The target is an invasion protein from Alteromonas, possibly a single domain of it.

Target sequence: MGLVSLLLVTDSGIAKQSNTSDFGLWQRSCNDANQCMLTQKVTYSHEGTSHVVAGATVSKTRMGIILTLRVPPMANAKHGLGMKIDDHSAIRVPLKQCDSNVCESNIAVDSILLAQMQQGQVMAVAYFDINDKQITLPVYLQGFADALSTI

Starting minibinder sequence: MEEKQKYIVYYYELEESPKNKKWKPKGPEKEVEVFAKNIKEILEIMKKKGNVQPTSFEYEGEKYKFPVLDN

The two are predicted to dock like this:
Amino acid sequence: MGLVSLLLVTDSGIAKQSNTSDFGLWQRSCNDANQCMLTQKVTYSHEGTSHVVAGATVSKTRMGIILTLRVPPMANAKHGLGMKIDDHSAIRVPLKQCDSNVCESNIAVDSILLAQMQQGQVMAVAYFDINDKQITLPVYLQGFADALSTI
Amino acid sequence: MEEKQKYIVYYYELEESPKNKKWKPKGPEKEVEVFAKNIKEILEIMKKKGNVQPTSFEYEGEKYKFPVLDN
Repeated sequence: MGLVSLLLVTDSGIAKQSNTSDFGLWQRSCNDANQCMLTQKVTYSHEGTSHVVAGATVSKTRMGIILTLRVPPMANAKHGLGMKIDDHSAIRVPLKQCDSNVCESNIAVDSILLAQMQQGQVMAVAYFDINDKQITLPVYLQGFADALSTI
Repeated sequence: MEEKQKYIVYYYELEESPKNKKWKPKGPEKEVEVFAKNIKEILEIMKKKGNVQPTSFEYEGEKYKFPVLDN
């Protein structure tokens, strides 16, 4: 009774607020065919301007769970991407050929990596730029398990 | 699971180096057709082939990478 029709002031705010706060930095997005994915953007701020420098996307497919990592096009593909969740052993994946906008890698998430992502706090993603300088970016895992259950 | 599908799986055969006891590729990257329901079954099938390291698979024109321990 009082949840929906009672107050015009509260109906939009209450519904929106409960949905987003449970997922930490993960955002759920769906297309017109109700195919949904989880995305986390990594941004860098300089002199009041914010730029997206990396991204992580998680999709459920008929094959299983796919993690897509995107890093700047200046990444040195020869070194691939390093990933390390908390104190677990580091893993490495090949980096897909870069285009002018992004370097991308589609990673098949096995049962070990999935458990680490659902139970962990931070996935450190590392790549080398064209000058062989290592860049390490955090992907925060708070809320990931709950978000994954919604897609 | 549902229906099995055909995947092309890329992998290295491995051998242990006697000097440093690390696994290394025995030869060039190989490919094999795998008929499987999902990623989990692909990996189970590859384990049965012996001492191999799967690196990627191809499905419907897209290539997907397997994680490899960075030792």

Every structure and binding effect here is computed rather than measured.

Round 1 changes binder asparagine 38 to leucine and proline 67 to lysine. Both are in loops, Asn38 resting against target Met63 and Pro67 against target Ile91 and Ile107. Do these replacements damage the interface?

Result: Yes, predicted binding suffers badly, and the starting design remains the current lead. The variant cannot be placed reliably on the target. A charged lysine probably suits the two greasy isoleucines poorly, though Leu38 may share the blame.

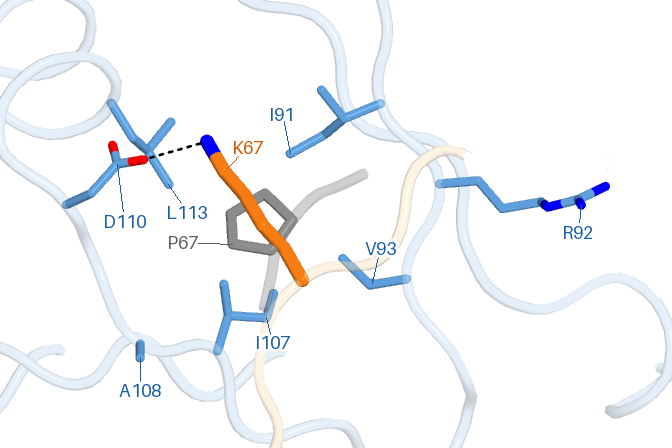
Proline 67 to lysine near target Ile91 and Ile107, with the old side chain gray, the new one orange and target residues blue. In every panel, a dashed line is a polar contact in that particular model; the description keeps to bonds found in a majority of the models.

Round 2 pairs asparagine 38 to leucine with tyrosine 64 to glutamine. Binder Tyr64, in the fourth strand, lies against target Met63, Ile66 and Asn106. Does the pair favor or disfavor binding?

Result: It strongly disfavors predicted binding, and no dependable complex emerges. Polar glutamine may cover this largely hydrophobic patch poorly, but Leu38 is again present and could be responsible.

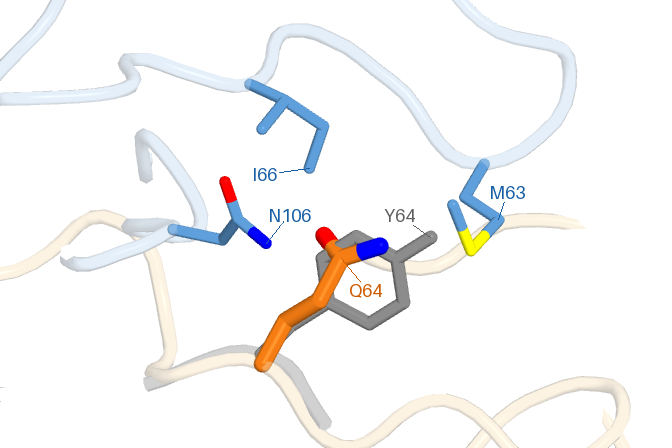
Tyrosine 64 to glutamine, laid onto the earlier design's pose, with target Met63, Ile66 and Asn106.

Round 3 changes asparagine 38 to lysine, beside target Met63, and glutamate 62 to leucine, where the binder's fourth strand grazes target Lys96 and Asn106. Would this variant bind any differently from the current lead?

Result: Yes, far more weakly in the prediction, with its position on the target uncertain. Lys38 would bring positive charge near target Arg62, while Leu62 gives up a negative charge near target Lys96. Either could hurt.

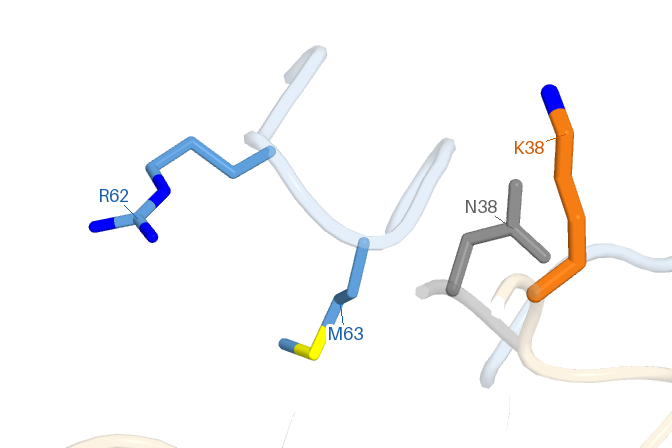
Asparagine 38 to lysine, with target Arg62 and Met63.

Round 4 combines asparagine 38 to lysine with tyrosine 59 to histidine, in the binder's third strand. Both original residues touch target Met63. Does this undermine what the current lead does well?

Result: Yes, predicted binding weakens. Lys38 hydrogen-bonds to the backbone of target Arg62, and binder Glu60 gains a salt bridge to that arginine, but His59 only brushes target Arg62 and Met63. The new polar contacts apparently do not make up for poorer coverage of the methionine.

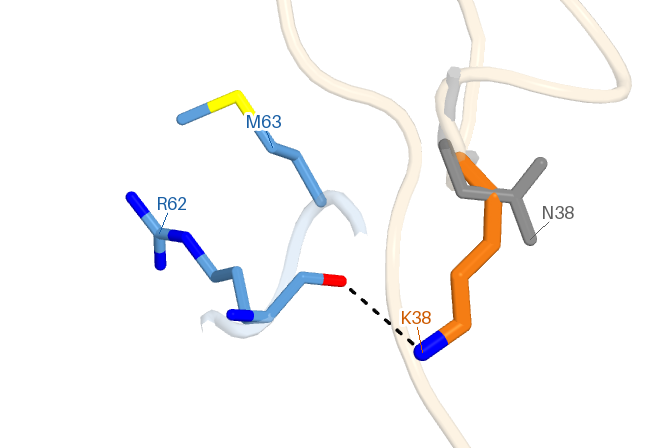
Asparagine 38 to lysine beside target Arg62 and Met63.

Round 5 changes proline 67 to glutamine and leucine 69 to methionine in the binder's tail. Pro67 sits against target Ile91 and Ile107, while Leu69 skims target Ser89, Ala90 and Ile91. Is the interface damaged?

Result: Yes, binding likely suffers greatly, and the model finds no convincing arrangement. As in round 1, a flexible polar residue displaces the proline, whose ring may both stiffen the tail and fit the isoleucines. The part played by Met69 is unresolved.

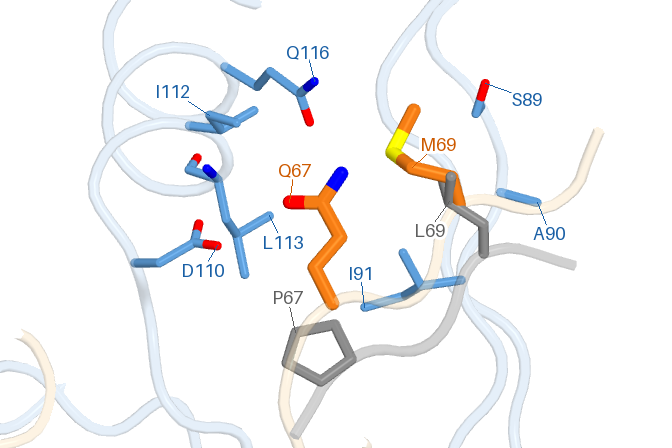
Proline 67 to glutamine and leucine 69 to methionine, with target Ser89, Ala90, Ile91 and Leu113.

Round 6 changes tyrosine 7 to lysine and lysine 37 to phenylalanine. Binder Tyr7, in the first strand, contacts target Met63, and loop residue Lys37 just reaches target Arg62. Is binding favored or disfavored?

Result: It is heavily disfavored in the prediction, which yields no trustworthy complex. Lys7 may be the larger problem, since it takes an aromatic ring away from the methionine and adds positive charge near the arginine.

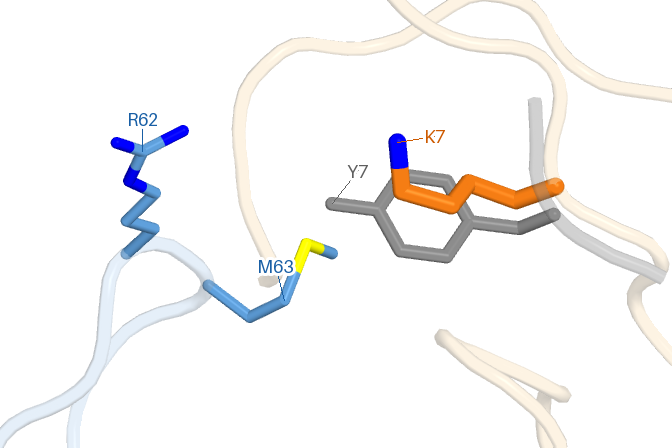
Tyrosine 7 to lysine, with target Arg62 and Met63.

Round 7 changes glutamate 62 to tyrosine and aspartate 70 to isoleucine. Binder Glu62 lightly touches target Lys96 and Asn106. Asp70, in the tail, lies along target Ala90, Ile91 and Arg92, with a backbone hydrogen bond to the alanine and a salt bridge to the arginine. Would binding differ from the current lead's?

Result: Yes, it is predicted to be much weaker, and the binder's placement is doubtful. Isoleucine cannot form the salt bridge, which plausibly loosens the tail, although Tyr62 may also cost something.

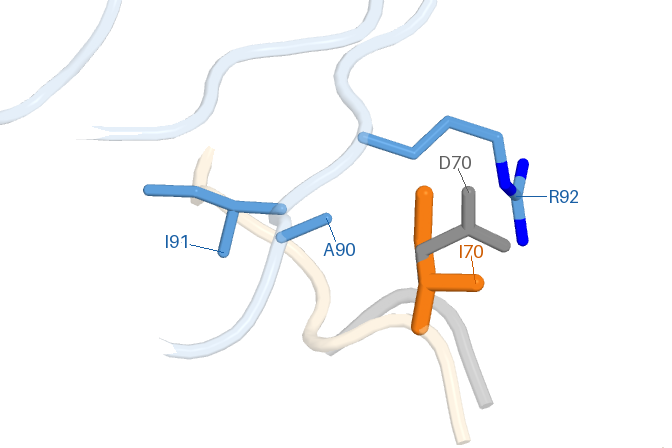
Aspartate 70 to isoleucine, with target Ala90, Ile91 and Arg92.

Round 8 changes lysine 40 to aspartate and aspartate 70 to glutamate. Lys40, in the binder's helix, has no lasting target contact, while Asp70 pairs with target Arg92. Do these replacements undermine the current lead?

Result: No, they build on it. Predicted binding improves, and this variant becomes the current lead. Asp40 hydrogen-bonds to the side chain and backbone of target Ser111 and touches target Asp110, despite their like charges. Binder Ile39 and Leu43 also reach that aspartate, while Asn38 leaves target Met63. Glu70 keeps the salt bridge and backbone bond. The helix's new foothold is the likelier source of the gain, though neither replacement is tested alone.

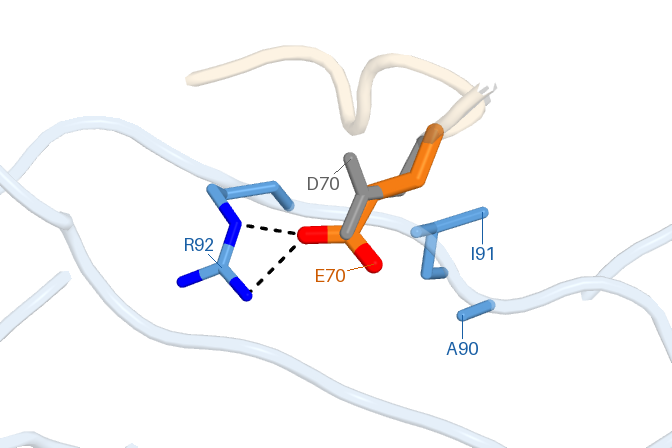
Aspartate 70 to glutamate, with target Ala90, Ile91 and Arg92.

Round 9 changes lysine 65 to alanine and leucine 69 to lysine. In the current lead, fourth-strand Lys65 touches target Val93 and makes backbone hydrogen bonds with target Asn106 and Ala108, while Leu69 meets target Ile91. Does the interface suffer?

Result: No, binding likely benefits, and both replacements join Asp40 and Glu70 in the current lead. Ala65 keeps the backbone bonds and sits against target Pro94, and Lys69 lies by target Ser89. A small, neutral residue at 65 may ease strand pairing near the positive target Lys96, and lysine may suit the polar serine. Their shares cannot be separated.

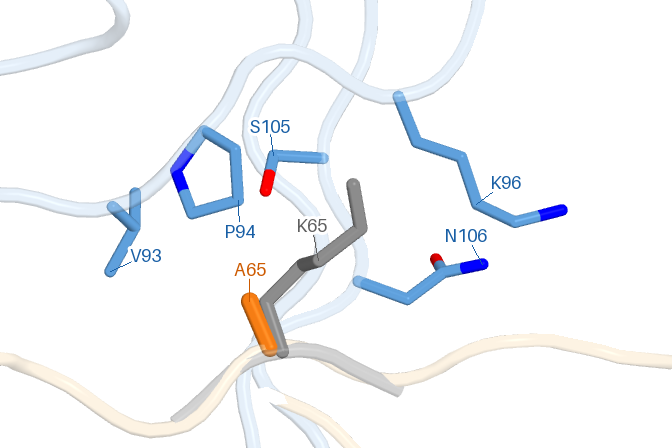
Lysine 65 to alanine, with target Val93, Pro94, Lys96 and Asn106.

Round 10 changes glutamate 62 to tyrosine and alanine 65 to arginine. Binder Glu62 now has no stable target contact, and Ala65 adjoins target Pro94. Does the pair favor or disfavor binding?

Result: It sharply disfavors predicted binding. Tyr62 finds no steady partner. Arg65 keeps the backbone bonds and the proline contact but brings its charge close to target Lys96, so repulsion and bulk are plausible causes.

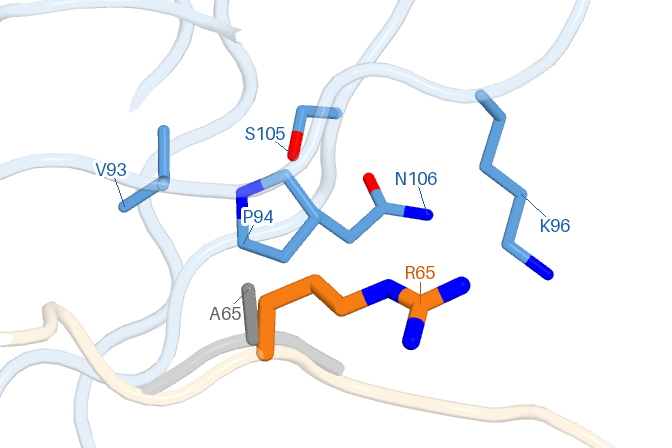
Alanine 65 to arginine, with target Pro94, Lys96 and Asn106.

Round 11 changes glutamine 5 to tryptophan and isoleucine 39 to asparagine. First-strand Gln5 touches target Arg62. Ile39, in the binder's helix, nestles among target Met63, Gly64, Ala108 and Asp110 and bonds to the methionine's backbone. Would the variant bind differently?

Result: Yes, more weakly, according to the prediction. Trp5 still meets the arginine. Asn39 keeps the backbone bond but rests only against target Ala108, and binder Asp40 loses part of its hold on target Asp110 and Ser111. Added contacts from binder Asn38 and Phe57 do not compensate. Asparagine probably fills the isoleucine's niche poorly.

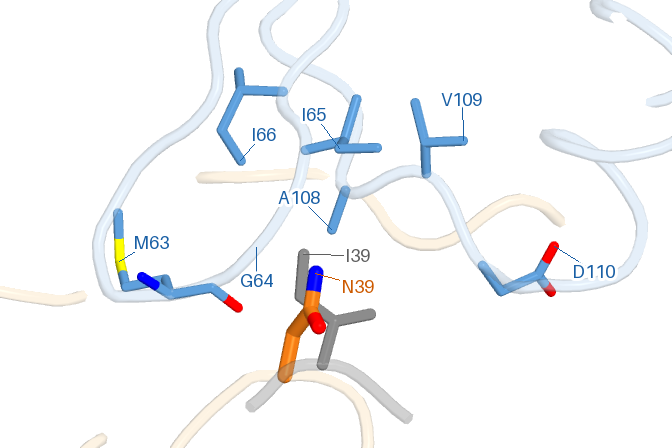
Isoleucine 39 to asparagine, with target Met63, Gly64, Ala108 and Asp110.

Round 12 changes glutamate 62 to histidine, a binder position without steady target contact, and lysine 69 to methionine, beside target Ser89. Does this undercut the current lead?

Result: Yes, predicted binding declines. His62 gains no lasting contact, and Met69 still touches the serine. Binder Asp40 slips from target Asp110, and Glu70 from target Ile91. The contacts at the replaced positions do not explain the loss.

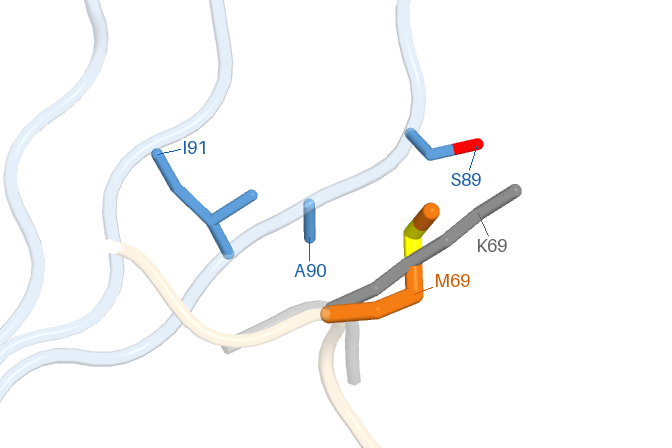
Lysine 69 to methionine, with target Ser89, Ala90 and Ile91.

Round 13 changes tyrosine 59 to histidine and tyrosine 64 to histidine. Both binder tyrosines flank target Met63. Tyr59 also touches and hydrogen-bonds to target Arg62, and Tyr64 reaches target Ile66 and Asn106. Is the interface harmed?

Result: Yes, binding likely suffers. Both histidines keep the methionine, and binder Asn38 returns to it, but His59 loses the arginine and His64 the asparagine. The smaller, more polar rings seem to cover this surface less well.

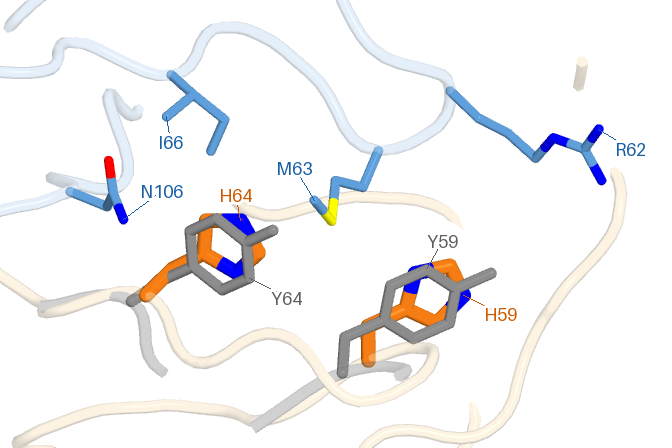
Tyrosine 64 to histidine and tyrosine 59 to histidine, with target Arg62, Met63, Ile66 and Asn106.

Round 14 changes alanine 65 to leucine, next to target Pro94, and lysine 69 to methionine, next to target Ser89. Is binding favored or disfavored?

Result: Predicted binding is strongly disfavored. Leu65 keeps the backbone bonds and spreads across target Val93, Pro94 and Ser105, while Met69 shifts to target Ile91. The broader contact does not explain the drop. Met69 accompanies a milder loss in round 12, which suggests that bulk at 65 is unwelcome even without charge.

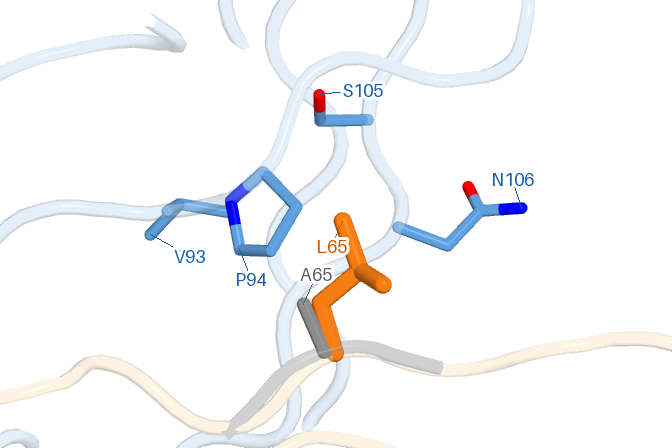
Alanine 65 to leucine, with target Val93, Pro94, Ser105 and Asn106.

Round 15 changes lysine 22 to asparagine, in a binder loop with no sustained target contact, and lysine 69 to glutamate, by target Ser89. Would binding be any different?

Result: Yes, the prediction is far weaker. Asn22 engages nothing steadily. Glu69 gains a hydrogen bond to the serine, yet binder Asp40 loses its contact with target Asp110 and a hydrogen bond to target Ser111. The charge reversal may shift the binder, but the cause is unclear.

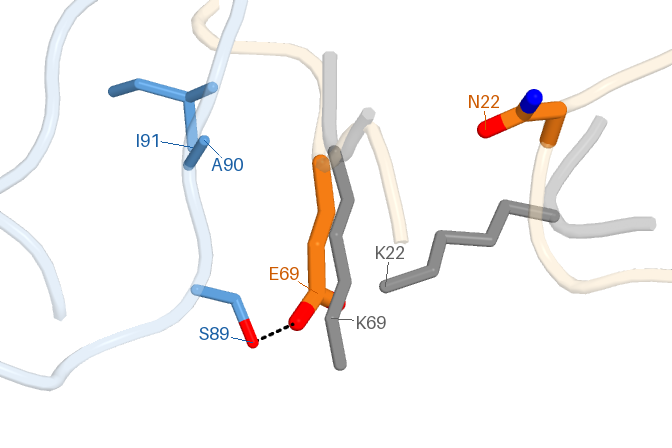
Lysine 69 to glutamate and lysine 22 to asparagine, with target Ser89, Ala90 and Ile91.

Round 16 changes isoleucine 39 to tryptophan and glutamate 70 to glutamine. Binder Ile39 fits between target Met63, Gly64, Ala108 and Asp110, and Glu70 forms the salt bridge to target Arg92. Does this undermine the current lead?

Result: Yes, severely in the prediction, with no credible bound arrangement. Tryptophan is probably too large for the niche, and glutamine lacks the charge for the salt bridge. Either could account for the loss.

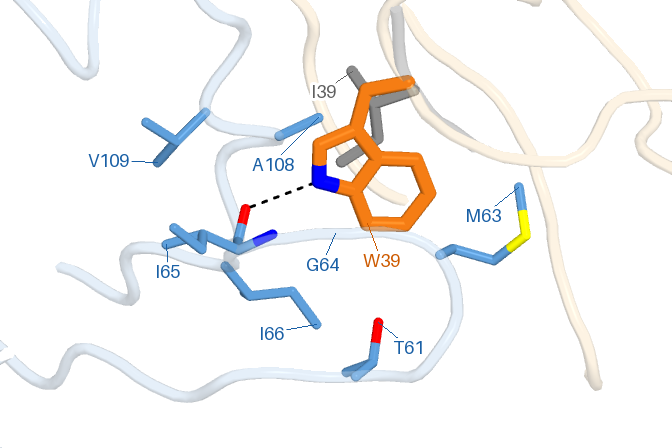
Isoleucine 39 to tryptophan, with target Met63, Gly64, Ile66 and Ala108.

Round 17 changes tyrosine 64 to isoleucine and glutamate 70 to aspartate. Binder Tyr64 covers target Met63, Ile66 and Asn106, and Glu70 pairs with target Arg92. Do the replacements damage the interface?

Result: No, binding likely holds about level, and the current lead stays. Ile64 leaves the methionine but keeps its other partners and adds target Ile107 and Ala108. Binder Asn38 and Ile42 now touch the methionine, Tyr59 reaches target Thr61, and Asp70 preserves the salt bridge. Position 64 appears to need hydrophobic bulk more than a ring, and 70 seems to accept either acid.

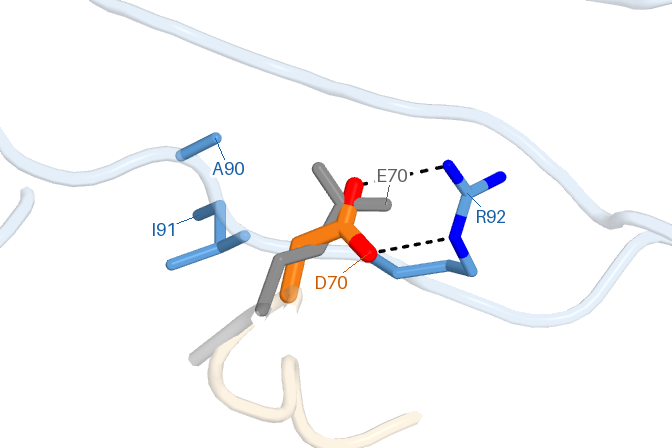
Glutamate 70 to aspartate, with target Ala90, Ile91 and Arg92.

Round 18 changes aspartate 40 to asparagine and glutamate 70 to lysine. Binder Asp40 touches target Asp110 and hydrogen-bonds to target Ser111, while Glu70 engages target Arg92. Does the pair favor or disfavor binding?

Result: It disfavors predicted binding. Asn40 keeps only the bond to the serine's backbone, and binder Ile39 loses target Asp110. Lys70 retains its backbone bond to target Ala90 but faces the arginine with a like charge. Both sites probably contribute.

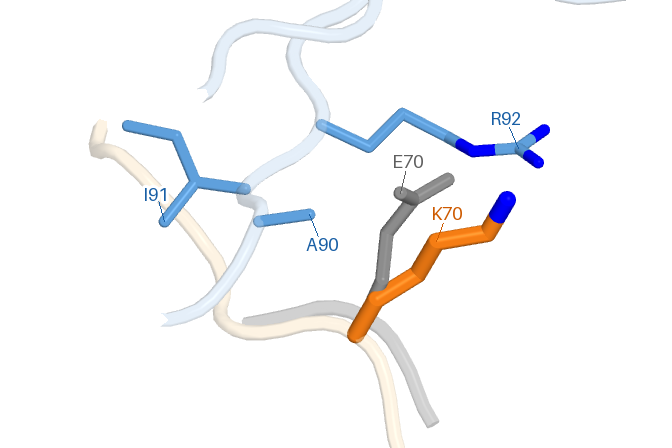
Glutamate 70 to lysine, with target Ala90, Ile91 and Arg92.

The best design overall comes from round 9, carrying lysine 40 to aspartate, lysine 65 to alanine, leucine 69 to lysine and aspartate 70 to glutamate. It is predicted to bind far better than the starting design, and its interface is modelled with confidence.

Final sequence: MEEKQKYIVYYYELEESPKNKKWKPKGPEKEVEVFAKNIDEILEIMKKKGNVQPTSFEYEGEKYAFPVKEN

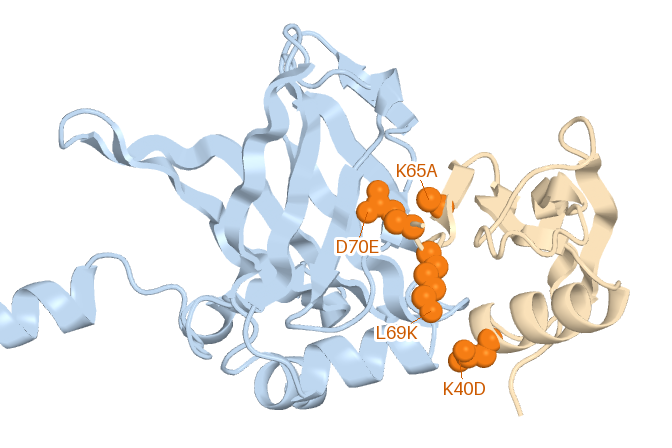
The whole final complex, with the target pale blue, the binder pale orange and side chains that differ from the start as orange spheres.

Because every round pairs two replacements, the preferences at single positions are inferences. The predictions favor a hydrophobic cradle for target Met63, built from binder Tyr7, Ile39, Phe57, Tyr59 and Tyr64, with isoleucine tolerated at 64. They also favor backbone pairing of binder positions 65, 68 and 70 with target Asn106, Ala108, Arg92 and Ala90. The preferred side chains are a small alanine at 65, proline at 67 against the target's isoleucines, lysine at 69, an acid at 70 for target Arg92, and aspartate at 40 for target Ser111. They weigh against small or charged polar residues in the cradle, tryptophan at 39, bulk or positive charge at 65, and losing Pro67 or the negative charge at 70. Binder Asn38 and Glu62 are best left alone, since every variant that replaces either is predicted to bind less well.